Interviewer: The target is an HPr domain-containing protein from Halobacteriovorax: MNKDITVKKEHGLHARPAAEFVKLASTFESEITLKYNDEEVDAKSIMSIMSLGVSTGETLNISIEGTDQDAALASITNFLTEV

The starting minibinder is: SRRARARRIAREMREAVDEDEDDTEDAREAKSIARLAADELEKRQSIALAKRVLRMLHGEYPSSEMLRRILALFDQ

Structure prediction before any mutation:
């Protein structure tokens, strides 16, 4: 499943929010892929997420495939849109 | 080899994190990221990417002795 999400988190996906995001994503069995600026990265990779450097207000696409994909999408959407 | 170098750097990164006694919120954040990066470095052997990410992290915590020590490992 795919969804476009606009990041509302105060510091986007830099440093601390990036680590929290990766830890959250890693609790799910599903494969989680982020697409941003024509890059496609594993959401469970801290090095990839930090390298993307997604800022607040940017829109990214999330692709999730797995048995817990609905729970993963809900949690990740809430994390990225929480201020 | 690249694998052996990545394993050594990852091990030494974890040691630097464990030995750092700074327990501020900033230090805990930097340690969390450094631990995740060490695990990924060892698994993927992505030495150049790890160095770049740790430079980015050090830029956010420029007074961190732990991060200065970690970055030096990539020059060996």

Designer: All the structures are computed models, and the binding outcomes are predictions drawn from them, not measurements.

Interviewer: With the starting binder as the reference, what does E40->L do?

Designer: E40, on the binder's second helix, hydrogen-bonds to target S45 and the backbone of I46, and rests against M47. The mutant ranks far lower, with no reliable placement on the target. Leucine's side chain cannot accept hydrogen bonds, so the change probably removes a polar anchor.

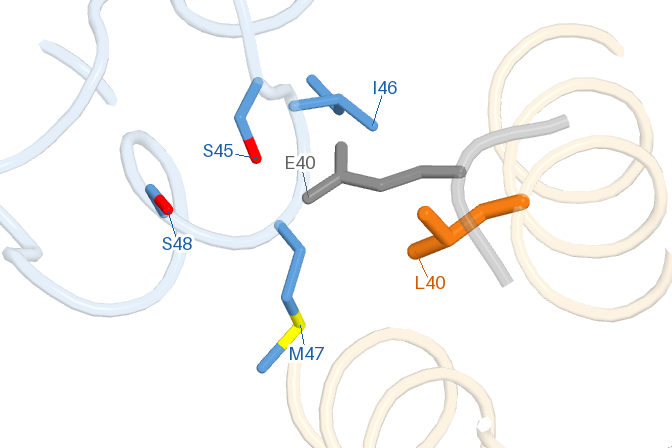
E40->L beside target S45, I46, M47 and S48, with the old side chain gray, the new one orange and target residues blue. In every panel, a dashed line is a polar contact in that particular model; the text follows the consensus of the predictions, so the two can differ.

Interviewer: What about L49->M, on the third helix?

Designer: L49 lies against target M47. The change is predicted to be harmless but brings no gain, so the reference stays. Methionine keeps the contact, apparently covering M47 about as well as leucine.

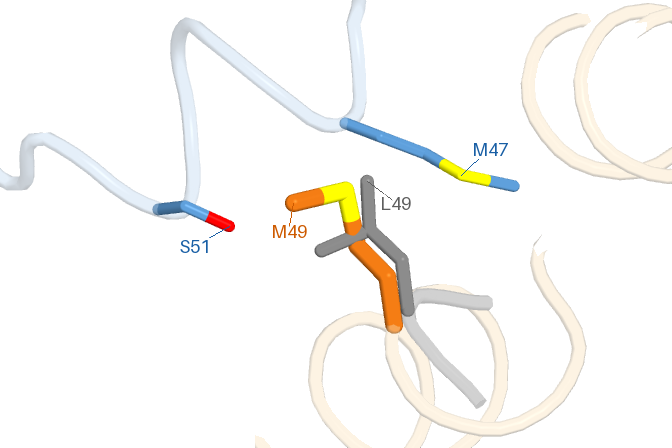
L49->M with target M47 and S51.

Interviewer: And S46->I, in a binder loop?

Designer: Binder S46 only grazes target M47. This mutant ranks about level and is not kept. Isoleucine packs against M47, binder D26 replaces E25 in a salt bridge to target R16, and binder R44 trades its bridge with target D42 for a hydrogen bond to S45. The gains and losses may cancel.

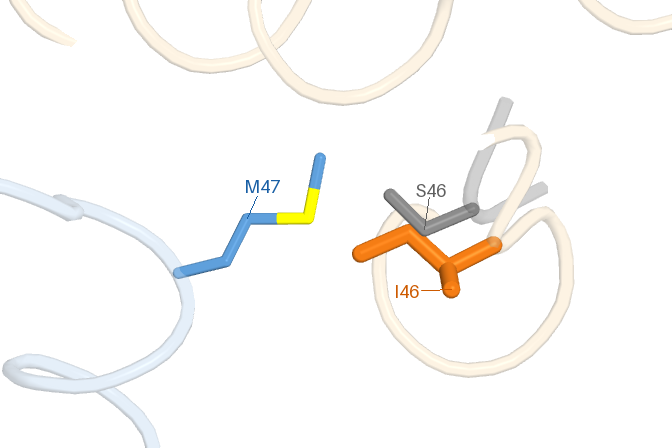
S46->I next to target M47.

Interviewer: How do L36->V and E60->Q fare together?

Designer: L36 sits against target I46, while E60 brushes target H14 and A15. The pair ranks far lower, and the modelled complex is too uncertain to read. The shorter valine may fail to reach I46, but I cannot separate that from removing the charge of E60.

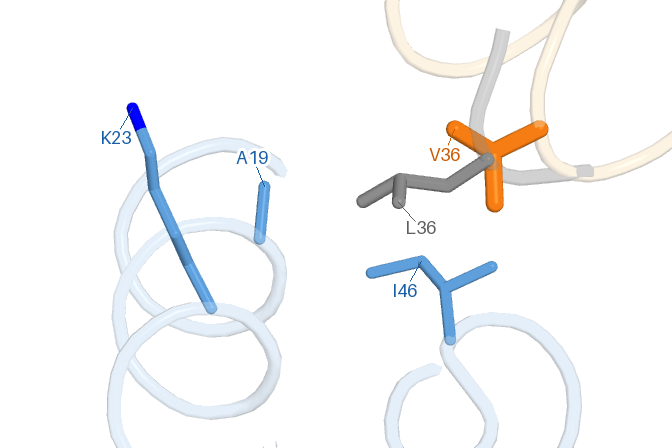
L36->V with target A19, K23 and I46.

Interviewer: What happens with I33->M and R44->V?

Designer: I33 covers target A15 and A19, and R44 forms a salt bridge with target D42. The combination is predicted to be harmful and gives no dependable binding geometry. Valine cannot keep the salt bridge, and methionine may fit the alanines poorly; either could be responsible.

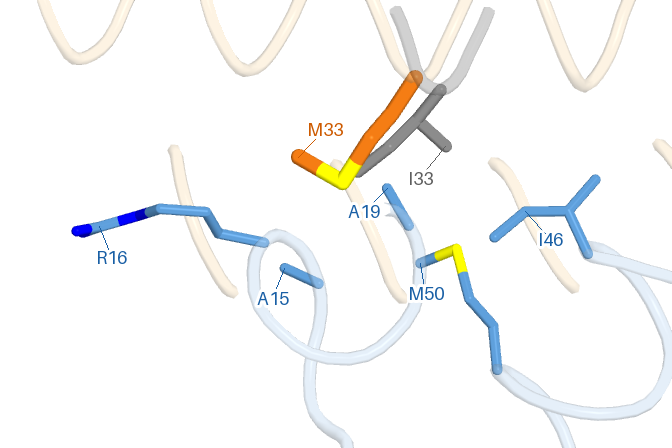
I33->M among target A15, R16, A19, I46 and M50.

Interviewer: Back at binder position 49, what about L49->V?

Designer: The leucine's partner is target M47. The ranking hardly moves, so leucine stays. Valine still reaches M47, and with methionine also tolerated, this position seems to accept hydrophobic side chains of several shapes.

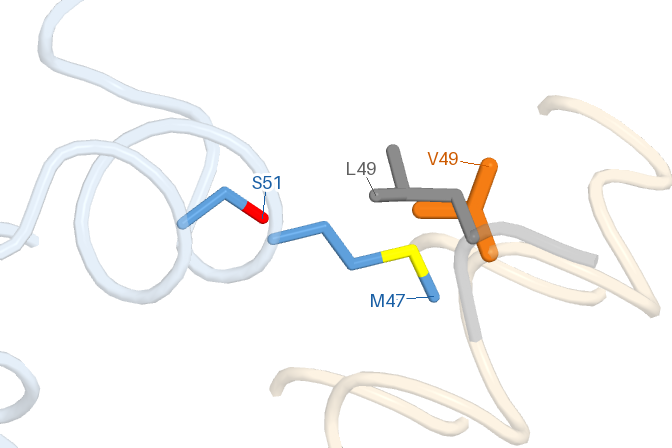
L49->V with target M47 and S51.

Interviewer: And E29->D combined with A50->V?

Designer: E29 leans on target R16, and A50 on target M47. This mutant ranks lower. Both contacts persist, D29 adds a salt bridge to R16, and new contacts form elsewhere with target H14, M47 and S51. However, binder S32 and E40 lose their hydrogen bonds to target K23 and S45, and binder I33 leaves A19. Those losses may outweigh the additions, though neither change can be blamed alone.

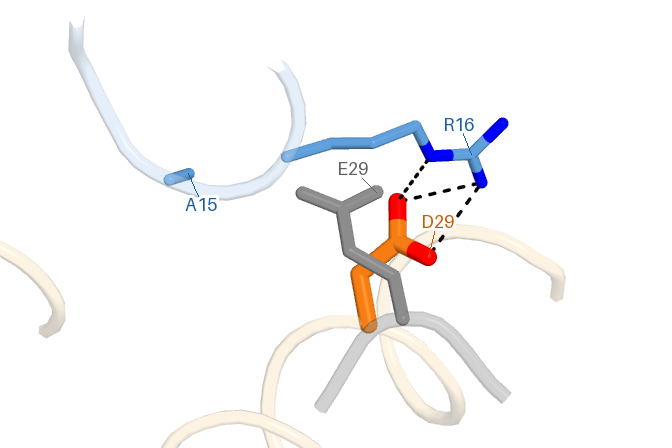
E29->D beside target A15 and R16.

Interviewer: What comes of I33->L with E40->P?

Designer: I33 touches target A15 and A19, while E40 holds the target's S45 to M47 stretch. The pair is predicted to be very harmful, leaving the binder's placement unresolved. Proline lacks the carboxylate and tends to disrupt helices, which makes it a plausible cause, although the leucine may contribute.

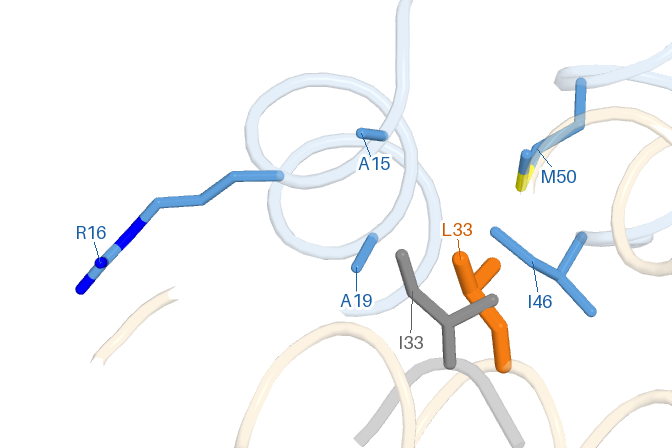
I33->L laid onto the reference pose, with target A15, R16, A19, I46 and M50.

Interviewer: What about E40->D alone?

Designer: The glutamate hydrogen-bonds to target S45 and the I46 backbone. The mutant ranks higher and becomes the reference. Aspartate keeps those bonds and adds one to the backbone of M47. A target helix begins here, and exposed backbone NH groups at a helix start suit a carboxylate. The shorter side chain probably positions that group better.

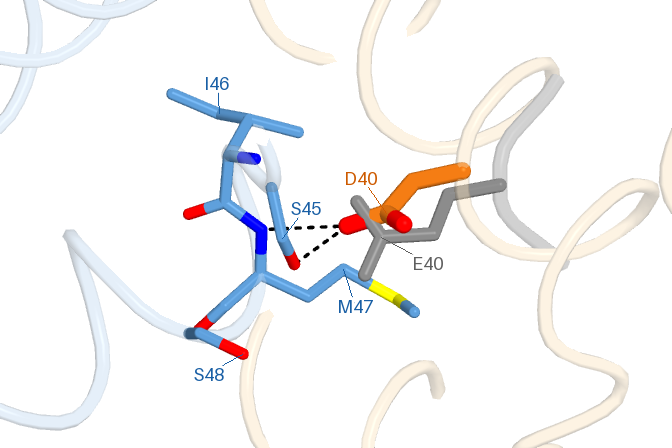
E40->D with target S45, I46, M47 and S48.

Interviewer: From there, how do L36->A and D40->N do?

Designer: In this reference, L36 contacts target A19, K23 and I46, and D40 caps that helix start. Together the changes rank far lower. The binder shifts: A36 only skims I46 and M47, and N40 touches M47 without the former hydrogen bonds. Binder A37 and R52 gain contacts, but links to target R16, K23 and D42 disappear. Lost hydrophobic bulk and lost charge could both matter.

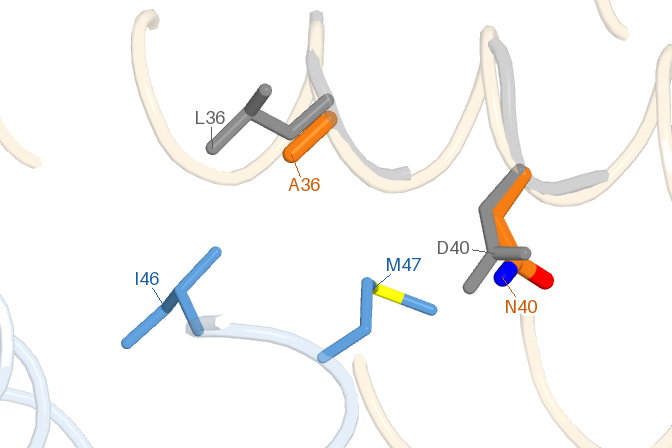
D40->N and L36->A near target I46 and M47, with the old binder laid onto the new pose.

Interviewer: And E29->T together with I33->V?

Designer: E29 rests on target R16, and I33 on target A15 and A19. This pair is predicted to be helpful, and both changes enter the reference. T29 still meets R16, while V33 retains only A15. Smaller side chains may let the binder settle more comfortably against this target helix, but the contacts offer no clear explanation, and neither change is isolated.

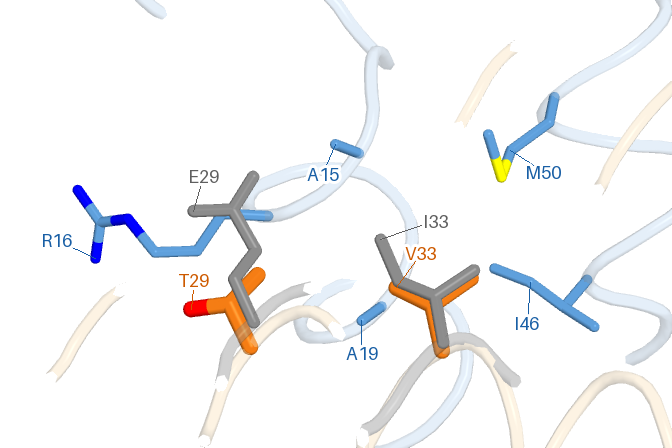
I33->V and E29->T with target A15, R16, A19, I46 and M50.

Interviewer: What do D40->W and A50->W do?

Designer: D40 bonds to target S45 and the I46 and M47 backbone, while A50 now has only marginal contact with M47. The mutant ranks far lower, and no trustworthy arrangement emerges. The carboxylate is gone, and the bulky rings probably crowd the area around M47.

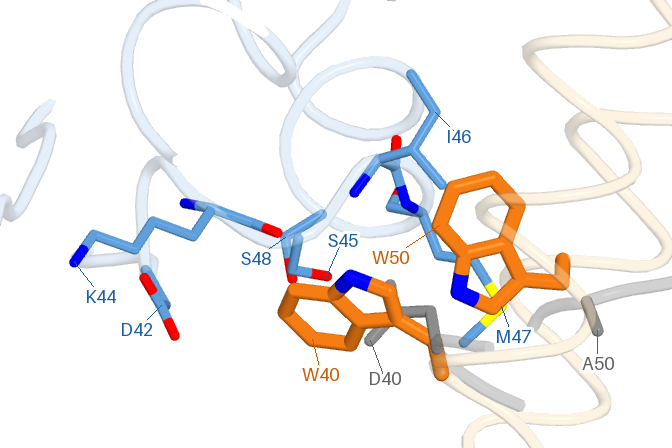
D40->W and A50->W laid onto the reference pose, with target D42, K44 and S45 through S48.

Interviewer: How about V33->F?

Designer: V33 sits on target A15. The prediction is that this is very harmful. Phenylalanine reaches target I46 and M50 as well as A15, but binder D40 loses its bond to the I46 backbone. The ring may act as a wedge, gaining hydrophobic contact at the expense of the polar anchor.

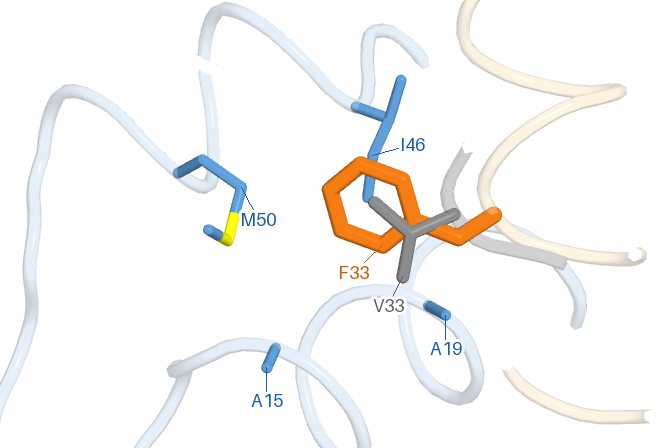
V33->F among target A15, A19, I46 and M50.

Interviewer: And T29->W?

Designer: T29 lies against target R16. With tryptophan, the design ranks far lower. The ring contacts both A15 and R16, while binder L36 comes away from target A19. As at position 33, a large aromatic group may hold the helices apart.

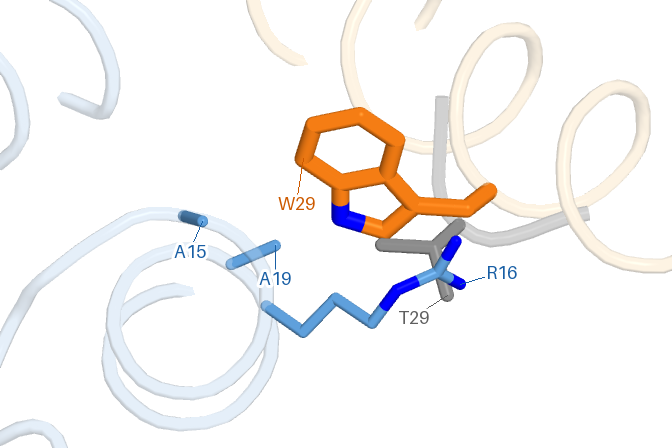
T29->W beside target A15, R16 and A19.

Interviewer: What does A37->V do?

Designer: A37, on the second helix, scarcely reaches target I46 and M47. This mutant ranks higher and takes over as the reference. Valine packs against both residues, and binder E60 gains a hydrogen bond to the backbone of target A15. The modest extra bulk probably fills space that alanine leaves empty.

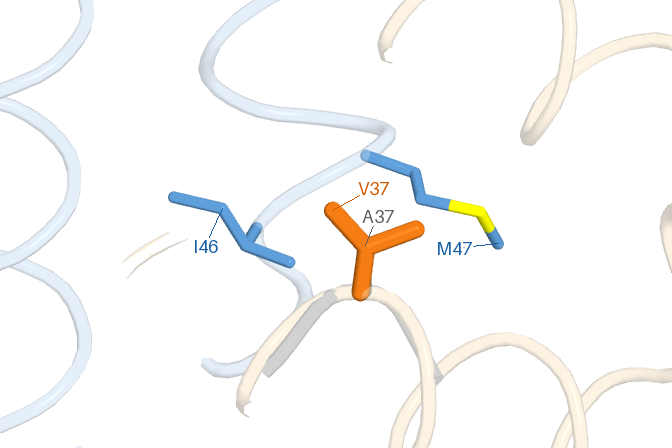
A37->V with target I46 and M47.

Interviewer: And S32->P?

Designer: S32 hydrogen-bonds to target K23. The change is predicted to be harmful, so serine stays. Proline makes only glancing contact with K23, and binder E60 loses its bond to target A15. Removing the hydroxyl and straining the second helix are both likely costs.

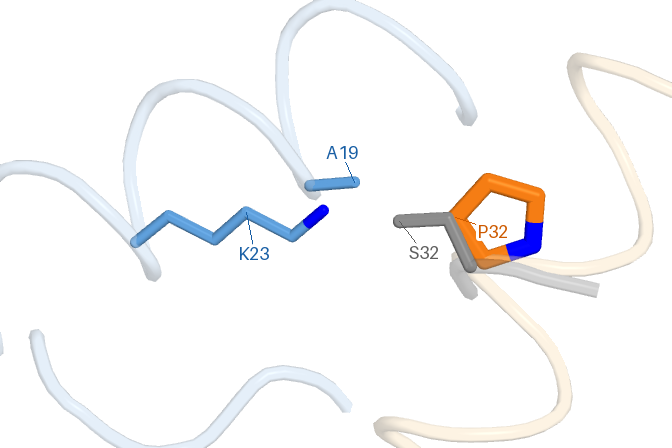
S32->P near target A19 and K23.

Interviewer: Which design is best overall?

Designer: The one carrying E29->T, I33->V, A37->V and E40->D. It ranks far higher than the start, and its interface is modelled with confidence.

Its sequence is: SRRARARRIAREMREAVDEDEDDTEDARTAKSVARLVADDLEKRQSIALAKRVLRMLHGEYPSSEMLRRILALFDQ

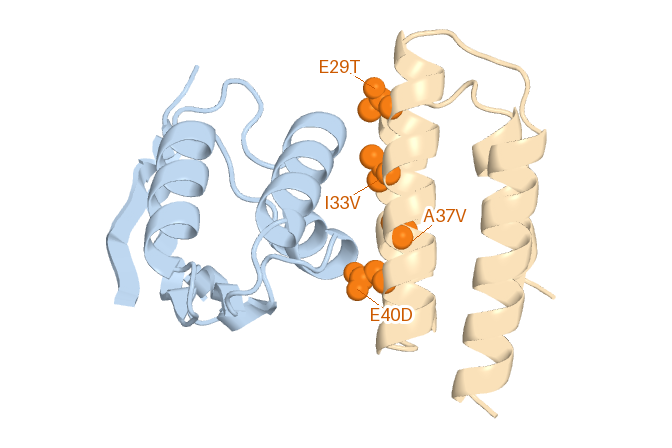
The final complex, with the target pale blue, the binder pale orange and side chains that differ from the start as orange spheres.

Interviewer: So what does this target want from a binder?

Designer: The predictions favor a short carboxylate, D40, against target S45 and the backbone of I46 and M47, with aliphatic packing beside it. Binder L36 spans target A19, K23 and I46, and binder V37 fits against I46 and M47. Facing target A15 and R16, the compact pair T29 and V33 is preferred.

On the third helix, L49, V53 and M56 cover target M47 and M50, with leucine, methionine and valine about equal at position 49. Polar contacts complete the modelled interface: binder E25 with target R16, S32 with K23, R44 with D42, and E60 with the A15 backbone.

The predictions argue against large aromatics at binder positions 29 and 33, proline in the second helix, and losing the carboxylate at 40. Added packing appears useful only where it leaves that anchor's hydrogen bonds intact.